The starting design was an antibody Fv modelled against an HTH hxlR-type domain-containing protein, with loops from both variable domains gathered around one target helix and VL reaching across to the neighbouring surface.

Target sequence: MSEALKVSETVDNFSLCPKFSRTFSVLGQKWNGLIIEVLLNEGSQRFKDLAHNVPKCSDRVLVERLKNLEAEGIVNRLTHPNSSLIEYQLTQKGEALRPVMDAVHEFADCWYTAEK

Starting design: VH: EVQLVESGGGLVQPGGSLRLSCAASGFTLSEDPMNWVRQAPGKGLEWVGEILNFGEDGTTHYAESVKGRFTISRDDSKNSLYLQMNSLKTEDTAVYYCARLHFRYGDDGGSGYPSDPWGQGTTVTVSS VL: DIVMTQTPLSLSVTPGQPASISCKSSQSLDESDDYTFLNWVLQKPGQSPQRLIYEASNRDSGVPDRFSGSGSGTDFTLKISRVEAEDVGVYYCMQYLDPITFGQGTKLEIK

Every structure and binding outcome here was computed, and none was measured in an experiment. Numbering runs sequentially along each chain. Antibody residues are marked VH or VL, and all others belong to the target.

On the central helix, VH Glu50 formed a salt bridge with Arg60, VL Asp98 formed another with Lys67, and VH Leu52 rested against Glu64. Alongside, CDR-L1 surrounded Phe47 with VL Glu31, VL Tyr35 and VL Phe37. Each new design was built from, and compared with, the best so far, called the reference.

## Design 1: VH E50D/L52W

The predicted effect of VH E50D/L52W on binding was strongly unfavorable. In CDR-H2, the shorter VH Asp50 kept the Arg60 salt bridge, while VH Trp52 spread beyond Glu64 onto Arg60 and Val61. Contacts shifted elsewhere, and VL Ser32 lost its hydrogen bond to the Ile86 backbone. Either mutation may have nudged the antibody out of position.

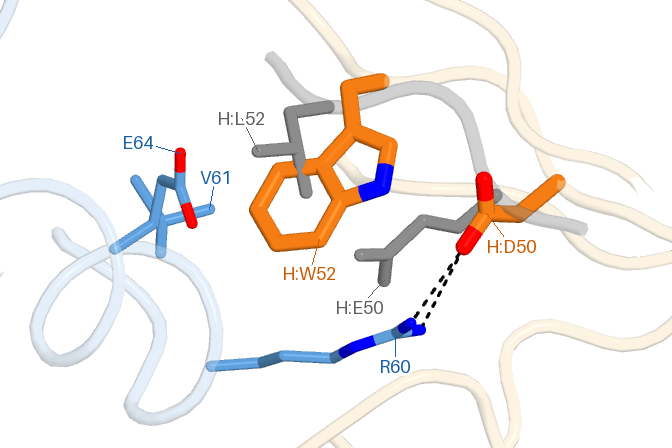
VH E50D/L52W beside Arg60, Val61 and Glu64, with old side chains gray, new ones orange and target residues blue. These views use one predicted model apiece and draw its polar contacts as dashes; the discussion ignores those that don't recur across predictions.

## Design 2: VL L97K

Next to the reference, VL L97K was predicted to bind about equally well, and it was not kept. This CDR-L3 position lost its backbone hydrogen bonds to Arg60 and Lys67, and the lysine put a positive charge near Arg77. The contacts do not explain why this cost so little.

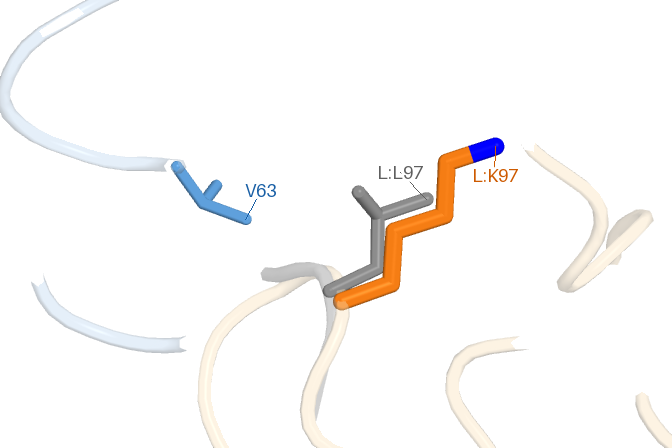
VL L97K shown with target Val63.

## Design 3: VH E50T

The VH E50T design showed greatly reduced binding in the prediction. Glutamate had paired with Arg60, whereas the threonine version could not be placed reliably on the target. Threonine is short and neutral, so losing that charge pairing is a plausible cause.

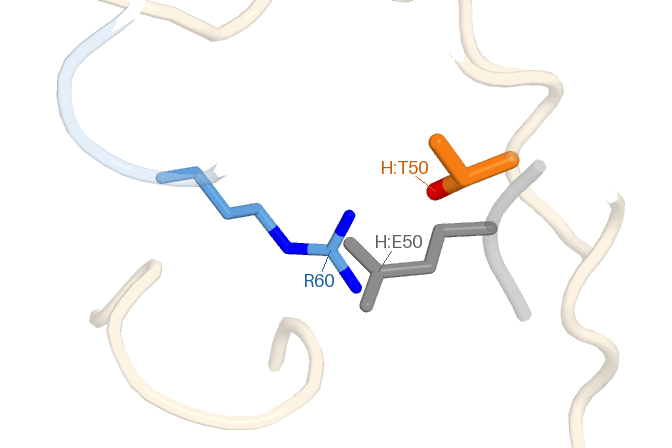
VH E50T shown with target Arg60.

## Design 4: VH H102D/S111H

Carrying VH H102D/S111H, the modelled complex appeared more stable, and this design became the reference. In CDR-H3, VH His102 had simply leaned on Arg60. Aspartate hydrogen-bonded to Ser58 and the backbone of Asp59 and Arg60, while neighbouring loop residues gained contacts too.

Exposed backbone NH groups at the start of a helix suit a small carboxylate, which may have outweighed repulsion from Asp59. VH His111 only grazed Asp59, where serine had made no lasting contact, but its contribution cannot be separated out.

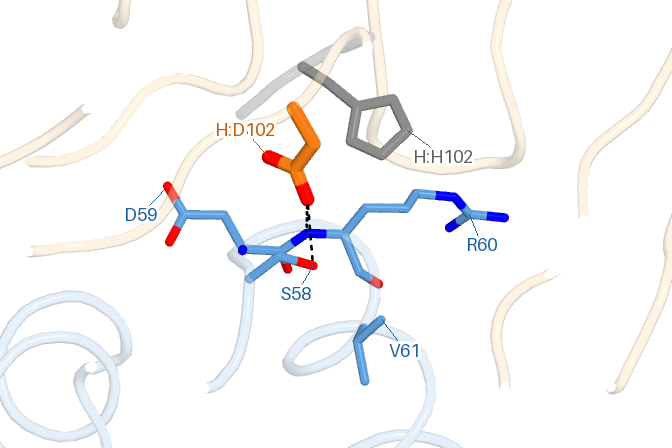
VH H102D beside target Ser58, Asp59, Arg60 and Val61.

## Design 5: VH F54N/VL D34W

VH F54N/VL D34W had a strongly unfavorable effect on computed binding. VH Phe54 had lain against Lys30, Trp31 and Val61, while VL Asp34 had paired with Arg46 and contacted Lys48. No dependable pose emerged, and losing either the aromatic surface or the charge could have been responsible.

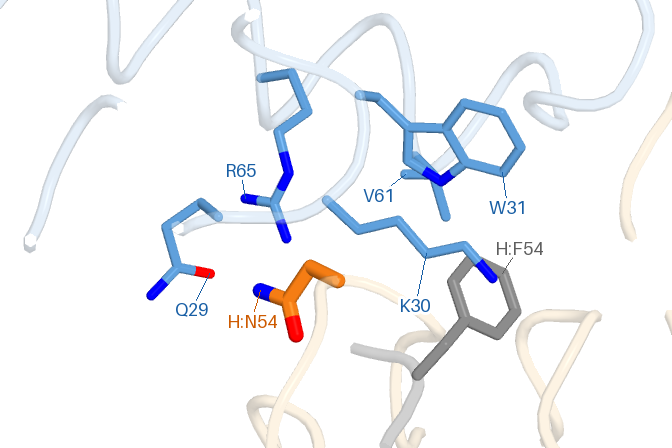
VH F54N laid onto the earlier design's pose, near target Gln29, Lys30, Trp31, Val61 and Arg65.

## Design 6: VL Y96Q

Compared with the reference, VL Y96Q was predicted to bind far worse. The CDR-L3 tyrosine had only brushed Asp59 and Arg60, and glutamine still brushed Arg60, though hydrogen bonds to Lys48 and Arg60 disappeared elsewhere. Such light contact hardly explains the drop, so the ring may have supported the surrounding loops.

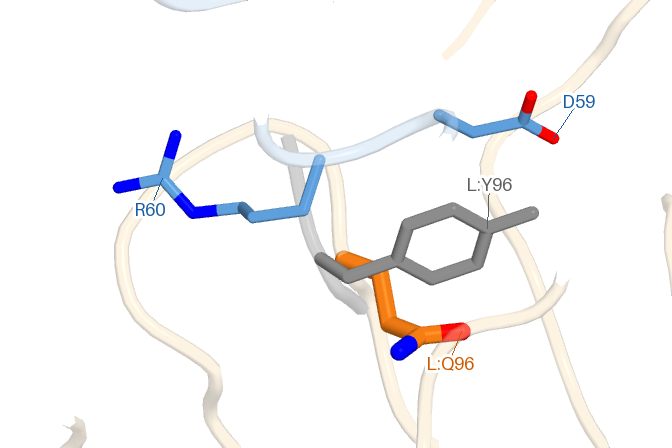
VL Y96Q beside target Asp59 and Arg60.

## Design 7: VL S32R/D34Y

The VL S32R/D34Y design showed much weaker predicted binding. In CDR-L1, the serine had hydrogen-bonded to the Ile86 backbone and the aspartate had paired with Arg46. The new pose was too uncertain to read, but extra bulk and a more positive loop probably suited this basic patch poorly.

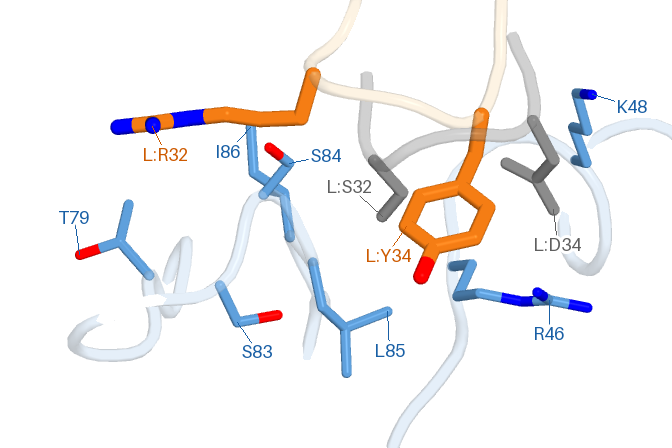
VL S32R/D34Y near target Arg46, Lys48, Ser84, Leu85 and Ile86.

## Design 8: VH R104Y/VL D30L

With VH R104Y/VL D30L, the modelled complex looked far less stable than the reference. VH Tyr104 stayed against Lys56 and Ser58 but lacked arginine's contact with Pro55 and its hydrogen bond to the Lys56 backbone. VL Leu30 lost aspartate's faint contacts with Arg77 and Ile86. A new backbone hydrogen bond between VH Tyr105 and Lys56 apparently did not compensate, and either mutation could be to blame.

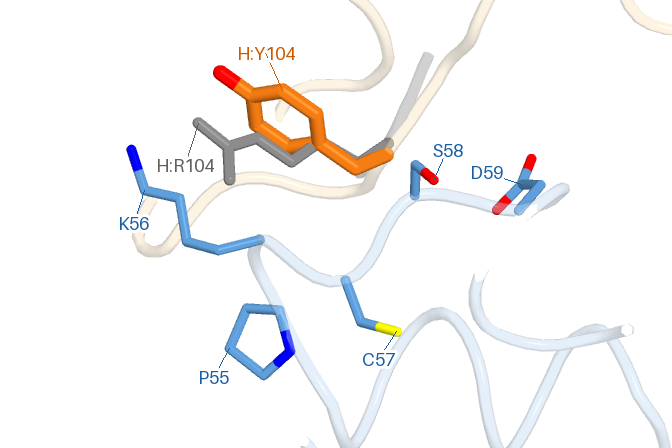
VH R104Y along the target stretch from Pro55 to Asp59.

## Design 9: VH D102L

The computed effect of VH D102L on binding was unfavorable. Leucine's side chain cannot accept the hydrogen bonds that aspartate had received from Ser58 and the helix backbone, and it found no lasting contact of its own. This single mutation supports the idea that the polar fit mattered here.

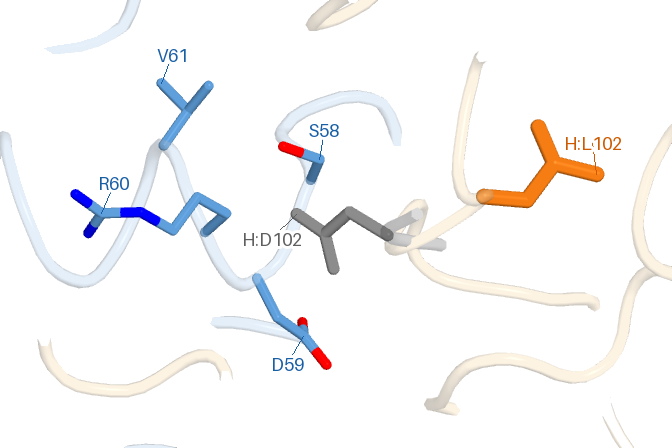
VH D102L beside target Ser58, Asp59, Arg60 and Val61.

## Design 10: VH L52F/VL F37I

Against the reference, VH L52F/VL F37I was predicted to bind much worse. VH Leu52 had nestled against Val61 and Glu64, and VL Phe37 against Phe47 and Val63. Both replacements were hydrophobic, yet no reliable pose was found, suggesting that shape mattered at one or both sites.

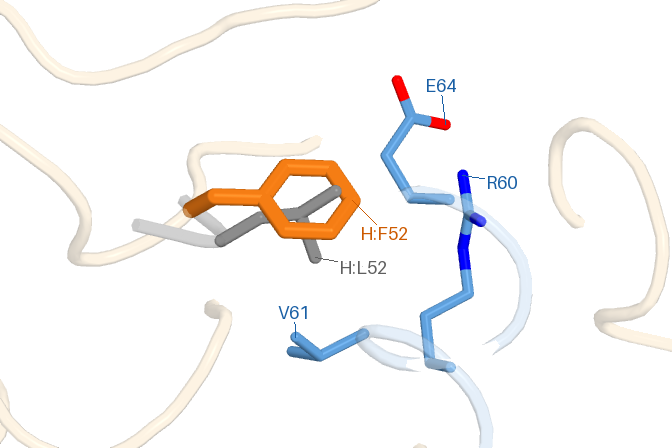
VH L52F near target Arg60, Val61 and Glu64.

## Design 11: VH L29F/N53D

The VH L29F/N53D design showed improved predicted binding and became the reference. In CDR-H2, the hydrogen bond from VH Asn53 to Arg65 became a salt bridge, adding charge attraction with little change in size. That is a plausible explanation, although VH position 29, which had no persistent target contact before or after, could have helped by shaping CDR-H1.

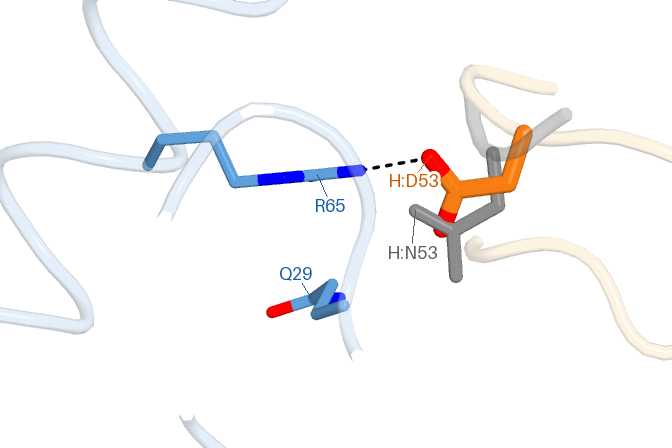
VH N53D beside target Gln29 and Arg65.

## Design 12: VH E56I/Y105K

Carrying VH E56I/Y105K, the computed complex appeared less stable than the reference. VH Tyr105 had covered Lys48, Ala51 and His52, and lysine replaced that packing with a probably repulsive charge near Lys48. VH position 56 held no regular contact in either form, though removing its negative charge may also have counted.

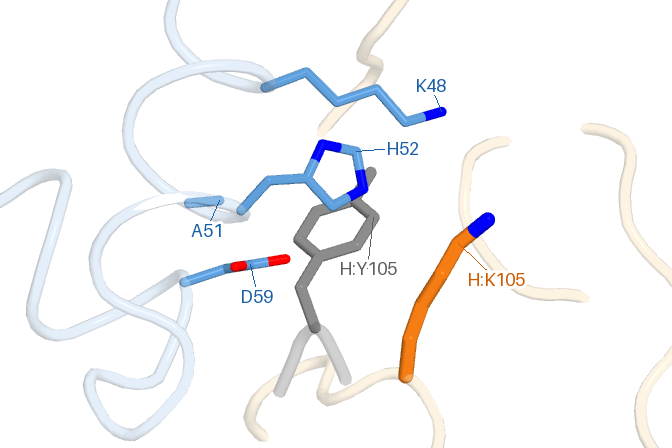
VH Y105K near target Lys48, Ala51, His52 and Asp59.

## Design 13: VL I100P

VL I100P had a favorable effect on predicted binding and was carried into the new reference. Like isoleucine, proline only skimmed Arg60, but the nearby VL Asp98 backbone gained a hydrogen bond to that arginine. Proline restricts backbone motion and may have held CDR-L3 in a more suitable shape.

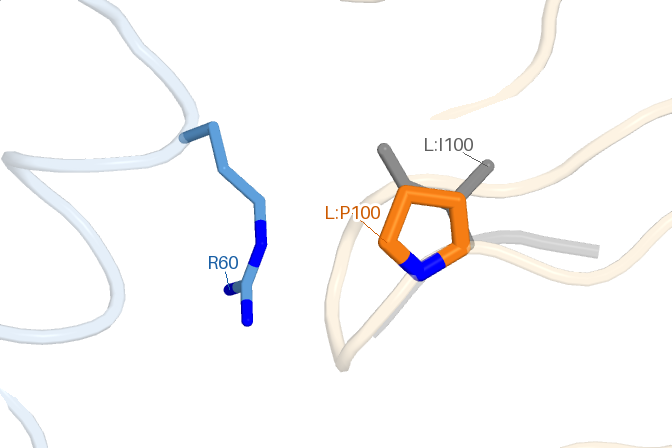
VL I100P shown with target Arg60.

## Design 14: VL D33E

Next to the reference, VL D33E was predicted to bind far worse. The longer acid turned a glancing contact with Ser84 into closer packing. However, VH Asp102 lost its hydrogen bond to Ser58, VH Tyr105 came off His52, and VL Glu31 stopped packing against Tyr88. One extra methylene in CDR-L1 may have shifted the wider interface.

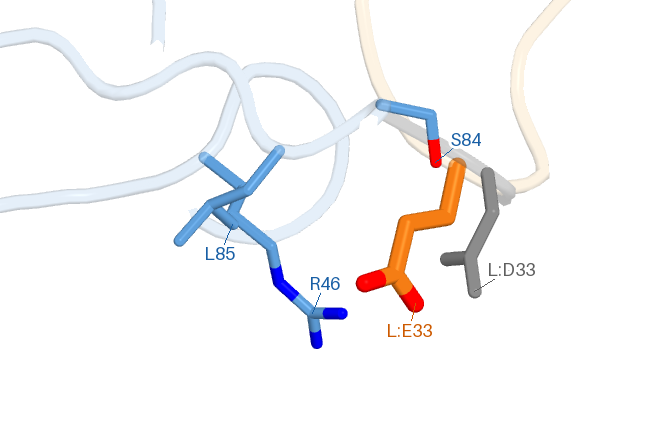
VL D33E near target Arg46, Ser84 and Leu85.

## Design 15: VL E31D

The VL E31D design showed essentially unchanged predicted binding, so the reference stayed. Aspartate preserved the packing against Phe47 and Tyr88 and the hydrogen bond to Tyr88, but dropped the Arg77 salt bridge. That bridge therefore seemed to add little.

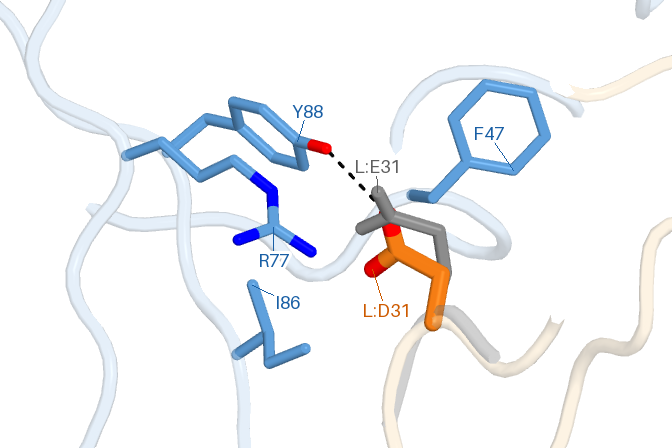
VL E31D among target Phe47, Arg77, Ile86 and Tyr88.

## Design 16: VH E31Y/VL Y35H

With VH E31Y/VL Y35H, the modelled complex appeared much less stable than the reference. In CDR-H1, tyrosine traded a Lys30 salt bridge for packing against Lys30 and Trp31. VL His35 retained the contacts with Phe47 and Asp59, although VL Ser32 lost its hydrogen bond to Ile86. The missing charge, the smaller VL ring or both could explain the decline.

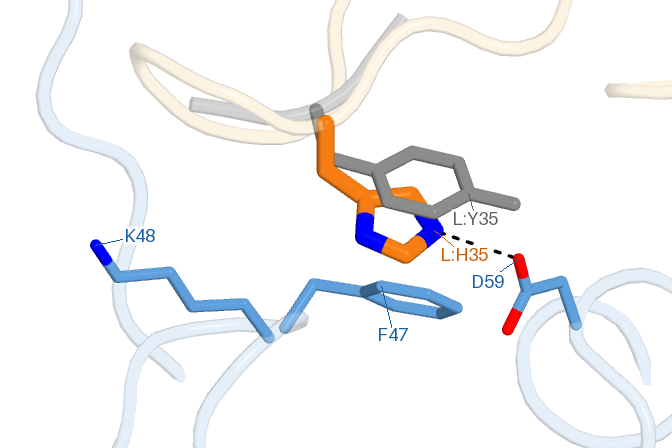
VL Y35H beside target Phe47, Lys48 and Asp59.

## What this target wants

The best design overall was design 13, combining VH L29F/N53D/H102D/S111H with VL I100P. It was predicted to bind far better than the start, with a confidently modelled interface.

Final design: VH: EVQLVESGGGLVQPGGSLRLSCAASGFTFSEDPMNWVRQAPGKGLEWVGEILDFGEDGTTHYAESVKGRFTISRDDSKNSLYLQMNSLKTEDTAVYYCARLDFRYGDDGGHGYPSDPWGQGTTVTVSS VL: DIVMTQTPLSLSVTPGQPASISCKSSQSLDESDDYTFLNWVLQKPGQSPQRLIYEASNRDSGVPDRFSGSGSGTDFTLKISRVEAEDVGVYYCMQYLDPPTFGQGTKLEIK

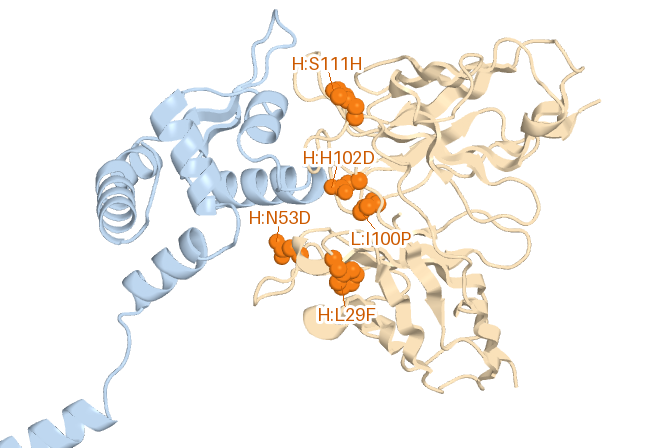
The whole final complex, with the target pale blue, the antibody pale orange and side chains that differ from the start as orange spheres.

The predictions favor acidic side chains facing the target's basic ones: VH Glu50 at Arg60, VH Asp53 at Arg65, VH Glu31 at Lys30, VL Asp34 at Arg46 and VL Asp98 at Lys67. Of these, only VH Glu50 was mutated alone. They also favor a small hydrogen-bond acceptor, VH Asp102, at the start of the central helix, with VH Arg104 reaching the adjacent backbone.

Around those polar contacts, the preferred models kept leucine at VH 52 against Val61 and Glu64, aromatic rings at VL 35 and VL 37 against Phe47, and further rings at VH 54 and VH 105. Near Arg60, they favored VL Tyr96 and VL Pro100, possibly for loop support.

The predictions argue against removing the acid facing Arg60, putting a hydrophobic residue at VH 102 or lengthening VL Asp33. Less directly, the paired mutations caution against bulky rings at VH 52 or VL 34 and positive charge near Lys48. Extra local packing was no guarantee of better predicted binding when established contacts were lost elsewhere.